The target is a Bacillus protein annotated as a group-specific protein, and the sequence shown may be just one of its domains. The binder is a nanobody of 114 residues.

Target sequence: MIRLMFDNIQVAHQEGAIKNCSLVLEKDVNDFFIPKDLFRNGSTKISKKDLLEWIGCRIFPEHRVDCDKLLKQLDLNKYDPLEIAKKTKVCLVEDAWWLTFSEKDNFRNDTLRGKLGFEEWSNKL

Starting nanobody: DVQLQESGGGLVQAGGSLRLSCAASGSIAGFDLKGWWRQAPGKEREFVARINNRGEIYLADSVKGRFTISIDSAENTLALQMNRLKPEDTAVYYCFAVLVQVYWGQGTQVTVSS

In silico complex, binder last:
Amino acid sequence: MIRLMFDNIQVAHQEGAIKNCSLVLEKDVNDFFIPKDLFRNGSTKISKKDLLEWIGCRIFPEHRVDCDKLLKQLDLNKYDPLEIAKKTKVCLVEDAWWLTFSEKDNFRNDTLRGKLGFEEWSNKL
Amino acid sequence: DVQLQESGGGLVQAGGSLRLSCAASGSIAGFDLKGWWRQAPGKEREFVARINNRGEIYLADSVKGRFTISIDSAENTLALQMNRLKPEDTAVYYCFAVLVQVYWGQGTQVTVSS
Repeated sequence: MIRLMFDNIQVAHQEGAIKNCSLVLEKDVNDFFIPKDLFRNGSTKISKKDLLEWIGCRIFPEHRVDCDKLLKQLDLNKYDPLEIAKKTKVCLVEDAWWLTFSEKDNFRNDTLRGKLGFEEWSNKL
Repeated sequence: DVQLQESGGGLVQAGGSLRLSCAASGSIAGFDLKGWWRQAPGKEREFVARINNRGEIYLADSVKGRFTISIDSAENTLALQMNRLKPEDTAVYYCFAVLVQVYWGQGTQVTVSS
């Protein structure tokens, strides 16, 4: 099941199967942790289309000259945004929003931001 | 596979200068982010400096005005120029680079004597 996280804080969870899923905002989540470019206009539920667009803004683009090299480094043989997201957890180094795809996924071990441990790094951008 | 190798560490007197270099097995300019961390014995690692693929530079407050980070395209290296060194700058300095994974060098020792 997909969960949207900010560091250790769960922000949203998947409803439905991944092929037709939606993300549903957790009931009492602090507004600071809600990504407003995803949950726009006070929405508490977003479609798979909205999720895929958000993912696309947080992974390397397909037209990048070194795309095939990046795919190989992720052990992927084609550009598929959801499969890339499963590998990168959609985590940027500049914030702490990420996606989990299993209960074993861990911010510090499985994300670029978490592996680096730059707690104050995002605040300086 | 990506490999990073630091060089330029050593022993220097306080007030002196050192230049660290980090060589990559591929093009250093091709990494989305690259930079330096350091770790003194018995302390947690500390961010020093980074530069991204847009040329934006970020320095730790403790080194601003004394350290400079740059890319040497001719040598294909990431450089850290360290001026007005202090004993508290004594540490192992690690190069890092980021693409879809984080890559680390093995470290180079910098020792600043008083």

The target's site combines helical residues (L70, Q73, L74, L112, K115, L116) with loop residues (F60, R64, D66, V93, E94, G117, F118). Numbering is sequential along each chain and follows no antibody scheme. All structures and outcomes here are computed, not measured. Each trial mutates the incumbent, the best nanobody so far.

## Trial 1

How should R50E/V98L rank against the starting design in predicted binding?

Result: Far below it. The model cannot place this variant with confidence. In the starting nanobody, CDR3 residue V98 rests against target L112, while R50 in CDR2 has no stable partner. Either the bulkier leucine or the charge reversal could be responsible, and both are discarded.

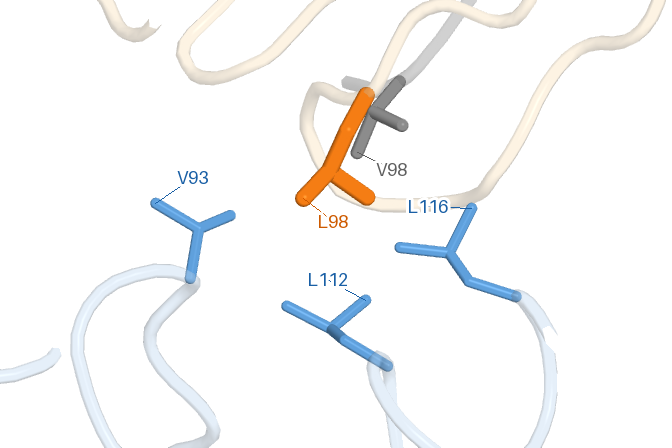
V98L is shown near target V93, L112 and L116, with the old side chain gray, the new one orange and the target's residues blue. Throughout, dashed lines are the polar contacts of just the one model drawn; the text goes by what most predictions agree on, which may be fewer bonds.

## Trial 2

Is L33M/F96V predicted to harm or help the complex?

Result: It helps, and becomes the incumbent. In CDR1, L33 lies against target V93, whereas M33 reaches L116. In CDR3, F96 covers target L116 and F118, but V96 only grazes L116. Binder W37 gains a hydrogen bond to the target's L116 backbone, and binder V102 now meets L112 and K115. Removing the ring may let its neighbors settle closer, though this trial cannot separate the mutations.

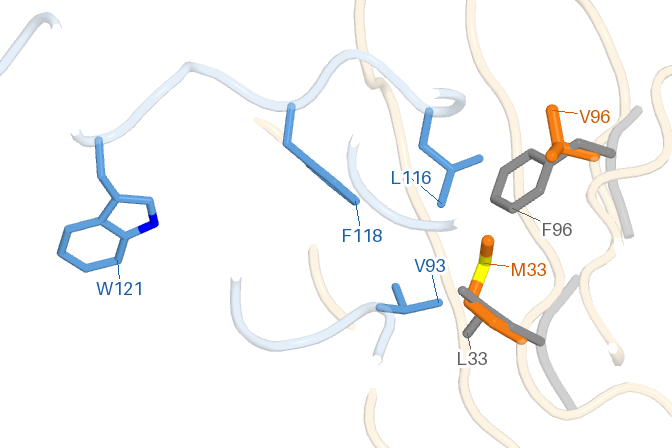
L33M/F96V is shown with target V93, L116, F118 and W121.

## Trial 3

Would you keep Q101N or drop it?

Result: Keep it; predicted binding improves, making this the incumbent. Q101 in CDR3 hydrogen-bonds to the backbone of target Q73, while the shorter N101 merely brushes Q73 and L112. Binder R50 also loses a salt bridge with target E94, present in the previous incumbent, and approaches the like-charged R113. These contacts do not explain the gain.

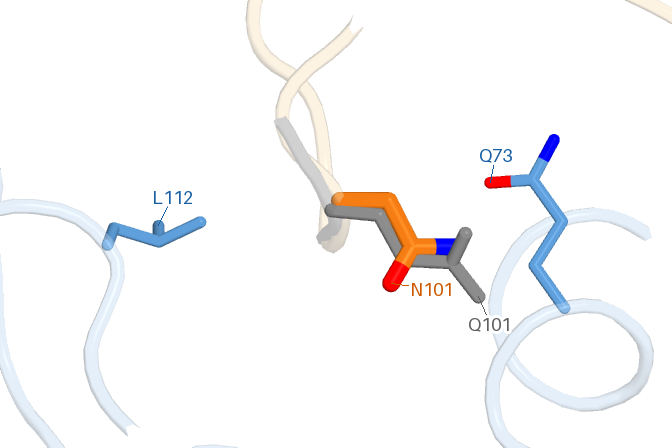
Q101N is shown with target Q73 and L112.

## Trial 4

After M33L, how well is the nanobody expected to bind?

Result: Probably about as well as before, and M33 stays. Methionine touches target V93 and L116, while leucine keeps only V93. Either hydrophobic side chain seems adequate, which suggests that F96V supplied most of the gain in trial 2.

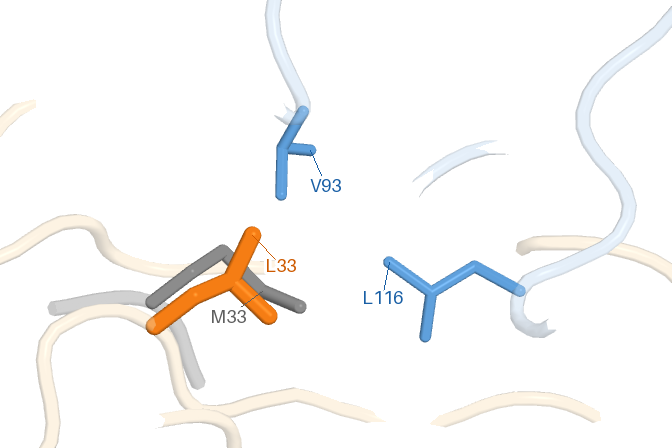
M33L is shown with target V93 and L116.

## Trial 5

Where should V100W rank against the incumbent in modelled binding?

Result: Far below it, so V100 stays. This CDR3 valine nestles among target F60, L70, Q73 and L74. Tryptophan hydrogen-bonds to Q73 and still touches L74, but loses F60 and L70. Binder L99 also leaves L70, and binder Y103 loses its hydrogen bond to Q73, although N101 gains one to target K115. The large ring probably cannot fit the pocket and displaces the loop.

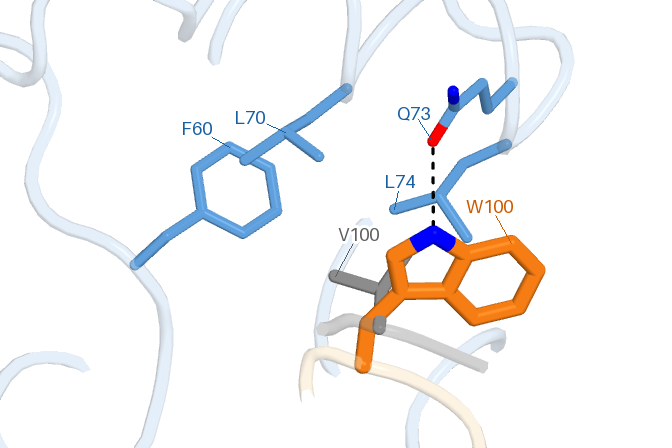
V100W is shown with target F60, L70, Q73 and L74.

## Trial 6

Is V96F/N101G harmful or helpful to the modelled complex?

Result: Very harmful, and it is rejected. F96 presses on target L116 more than valine does, while G101 retains only a faint touch on L112. Binder M33 shifts from L116 to F118 and binder N52 meets E94, but the nanobody loses both D32's salt bridge with R64 and W37's hydrogen bond to L116. The ring may crowd the interface, though glycine could also loosen CDR3.

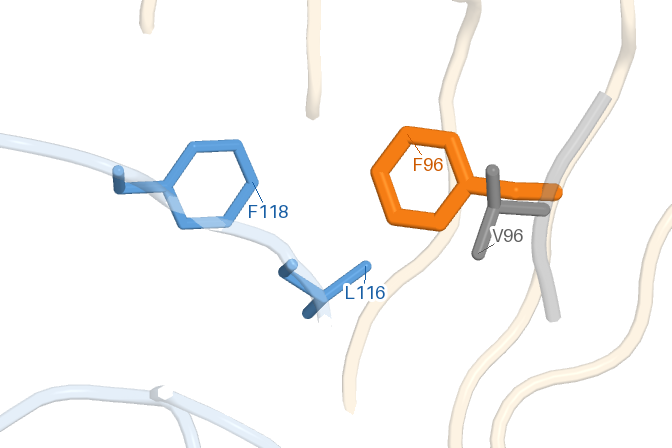
V96F is shown with target L116 and F118.

## Trial 7

Would you keep R50K or drop it?

Result: Drop it; predicted binding suffers. R50 lies against target F118, whereas lysine only skims V93 and F118. Arginine's flat guanidinium group suits an aromatic neighbor, and this apparently outweighs its proximity to the target's positive R113.

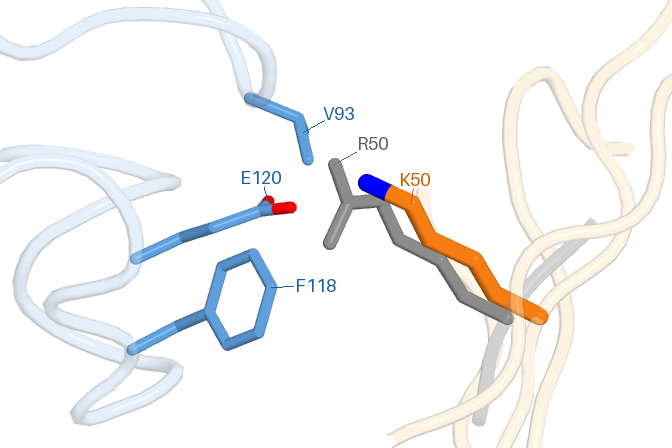
R50K is shown with target V93, F118 and E120.

## Trial 8

After M33L/N101G, how well should the nanobody bind?

Result: Probably less well than before, so the incumbent stands. L33 keeps target V93 but not L116, and G101 no longer brushes Q73. Binder W104 leaves L116, and the D32 salt bridge to target R64 gives way to a hydrogen bond from the binder's G30 backbone. R50 regains target E94, without rescuing the variant. Since M33L alone is neutral, the flexible glycine is the likelier cause.

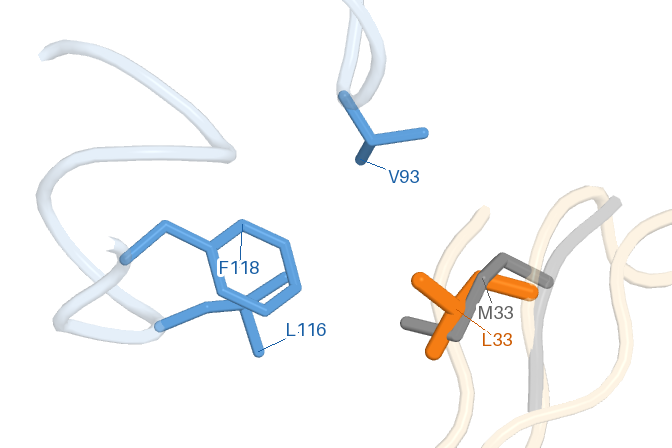
M33L is shown with target V93, L116 and F118.

## Trial 9

How should R50K/L99I rank against the incumbent in predicted binding?

Result: Below it, and neither mutation is kept. K50 again makes only glancing contact with target V93 and F118. In CDR3, I99 preserves leucine's contact with target L70 and adds R64. R50K alone also ranks lower, so isoleucine shows no sign of compensating, but its own effect is unresolved.

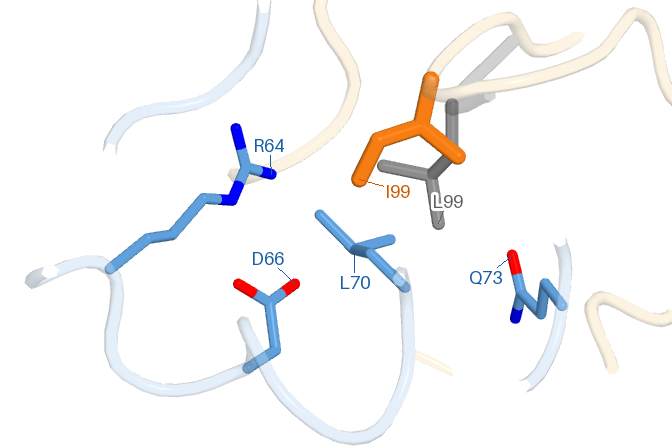
L99I is shown with target R64, D66, L70 and Q73.

## Trial 10

Is D32G/L99I expected to harm or help the complex?

Result: It does great harm and is discarded. I99 still meets target L70, but glycine removes the CDR1 carboxylate that pairs with target R64. Binder R50 also leaves F118. New hydrogen bonds, from the binder's G30 backbone to R64 and from N101 to K115, do not make up the difference. The missing salt bridge is a plausible cause, though D32G is not isolated here.

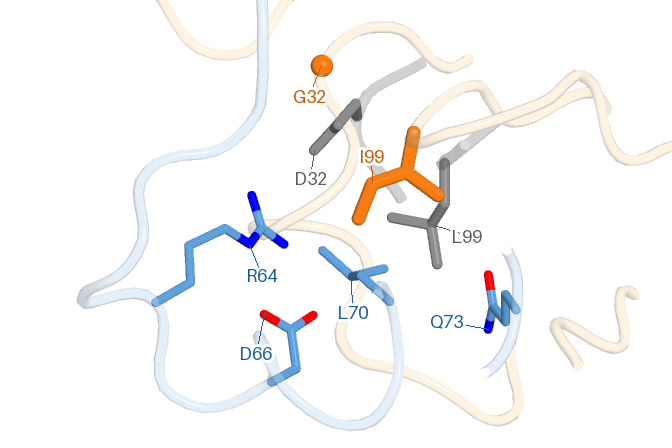
D32G/L99I is shown with target R64, D66, L70 and Q73.

## Trial 11

Would you keep V98M or drop it?

Result: Drop it; predicted binding suffers badly. V98 sits against target L112 and L116, and with methionine no reliable binding arrangement emerges. The space probably cannot accept a longer side chain, which would also fit the outcome with leucine in trial 1.

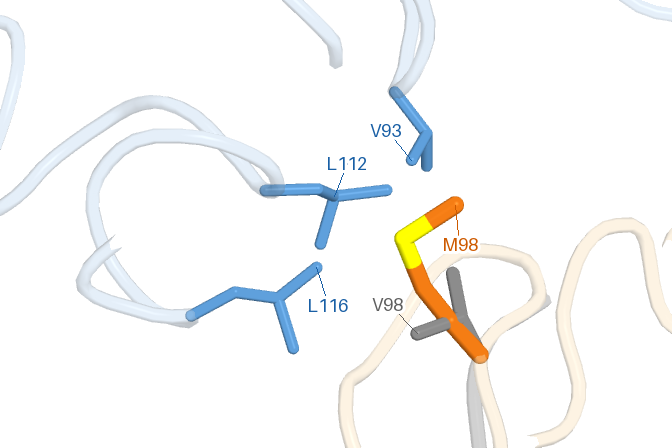
V98M is shown with target V93, L112 and L116.

## Trial 12

After V98T, how well is the nanobody expected to bind?

Result: Probably better than before, and this becomes the incumbent. Threonine has nearly valine's branched shape and keeps the contacts with target L112 and L116. Binder R50 moves away from target R113 and pairs with E94 in this design. That may contribute, but no hydrogen bond to the target explains a preference for threonine's hydroxyl.

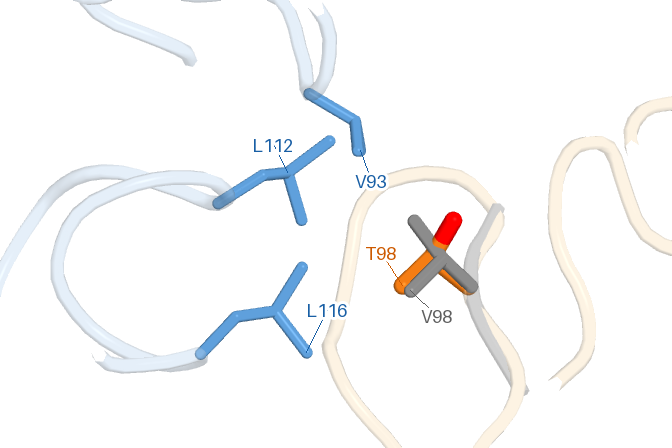
V98T is shown with target V93, L112 and L116.

## Trial 13

Where should D32S rank against the incumbent in modelled binding?

Result: Far below it, so D32 stays. Serine cannot replace the salt bridge to target R64 and finds no lasting partner. Binder T98 slips off L116 and picks up V93. A new salt bridge from binder D1 to target K69, and a hydrogen bond from the G30 backbone to R64, fail to compensate. Together with trial 10, this points to a need for negative charge here.

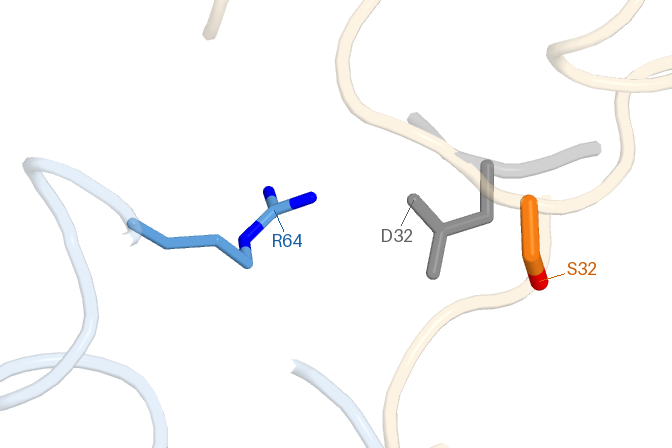
D32S is shown with target R64.

## Trial 14

Is T98M/V100Y harmful or helpful to the predicted complex?

Result: Very harmful, and it is rejected. The model finds no dependable placement for the variant. Both mutations enlarge compact residues, T98 against target L112 and L116, and V100 among target F60, L70, Q73 and L74. Methionine alone has this effect in trial 11, so tyrosine's share is unknown.

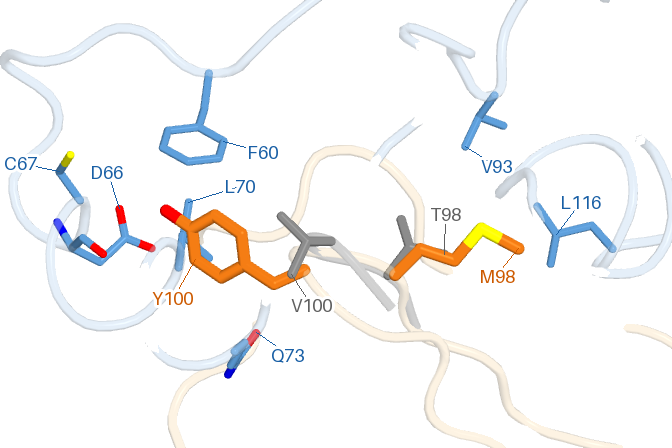
T98M/V100Y is overlaid on the earlier design's pose, with target F60, D66, C67, L70, Q73, V93 and L116.

## Trial 15

Now that the incumbent carries T98, would you keep R50K or drop it?

Result: Drop it; predicted binding falls sharply. R50 now both pairs with target E94 and lies against F118. Lysine keeps only F118, and binder D32 loses target R64 too. The penalty exceeds that in trial 7, perhaps because arginine has more to lose here.

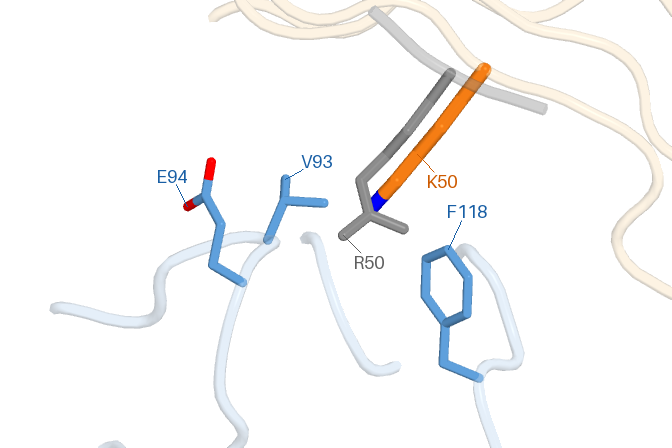
R50K is shown with target V93, E94 and F118.

## Trial 16

After T98W, how well should the nanobody bind?

Result: Probably far less well than before, so T98 stays. Tryptophan retains target L112 and L116 and adds V93, but binder M33 loses L116. As with methionine, the extra bulk probably disrupts the surrounding fit.

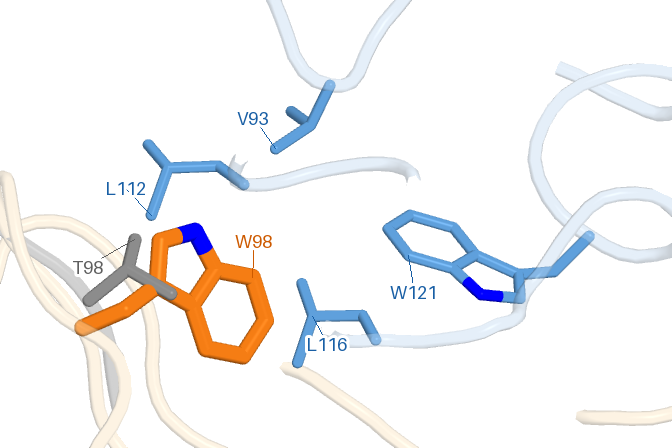
T98W is shown with target V93, L112, L116 and W121.

## What the target favors

The best design comes from trial 12 and carries L33M/F96V/V98T/Q101N. It is predicted to bind far better than the starting nanobody, with a confidently modelled interface.

Final nanobody: DVQLQESGGGLVQAGGSLRLSCAASGSIAGFDMKGWWRQAPGKEREFVARINNRGEIYLADSVKGRFTISIDSAENTLALQMNRLKPEDTAVYYCVATLVNVYWGQGTQVTVSS

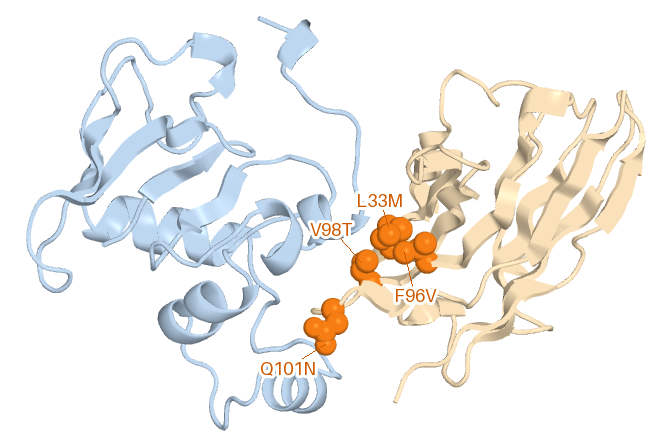
The final complex shows the target in pale blue, the binder in pale orange and the side chains that differ from the start as orange spheres.

The predictions favor compact CDR3 side chains against the target's hydrophobic surfaces. Binder position 98 prefers a small branched residue, threonine over valine, against target L112 and L116. Valine at 100 suits the pocket of target F60, L70, Q73 and L74. Valine also appears preferable to phenylalanine at 96, and asparagine does better than glutamine at 101.

Around this core, the predictions favor binder D32 opposite target R64, and binder R50 beside target E94 and F118. Position 33 accepts methionine or leucine. Binder W37, V102 and W104 gather around target L116, and binder Y103 hydrogen-bonds to Q73, though none of these is tested by mutation. Binder L99 covers target L70, with no evident benefit from isoleucine.

The modelled outcomes argue against bulk at 98 or 100, removing the charge at 32, lysine at 50 and probably glycine at 101. Added contacts do not rescue variants that disturb this fit.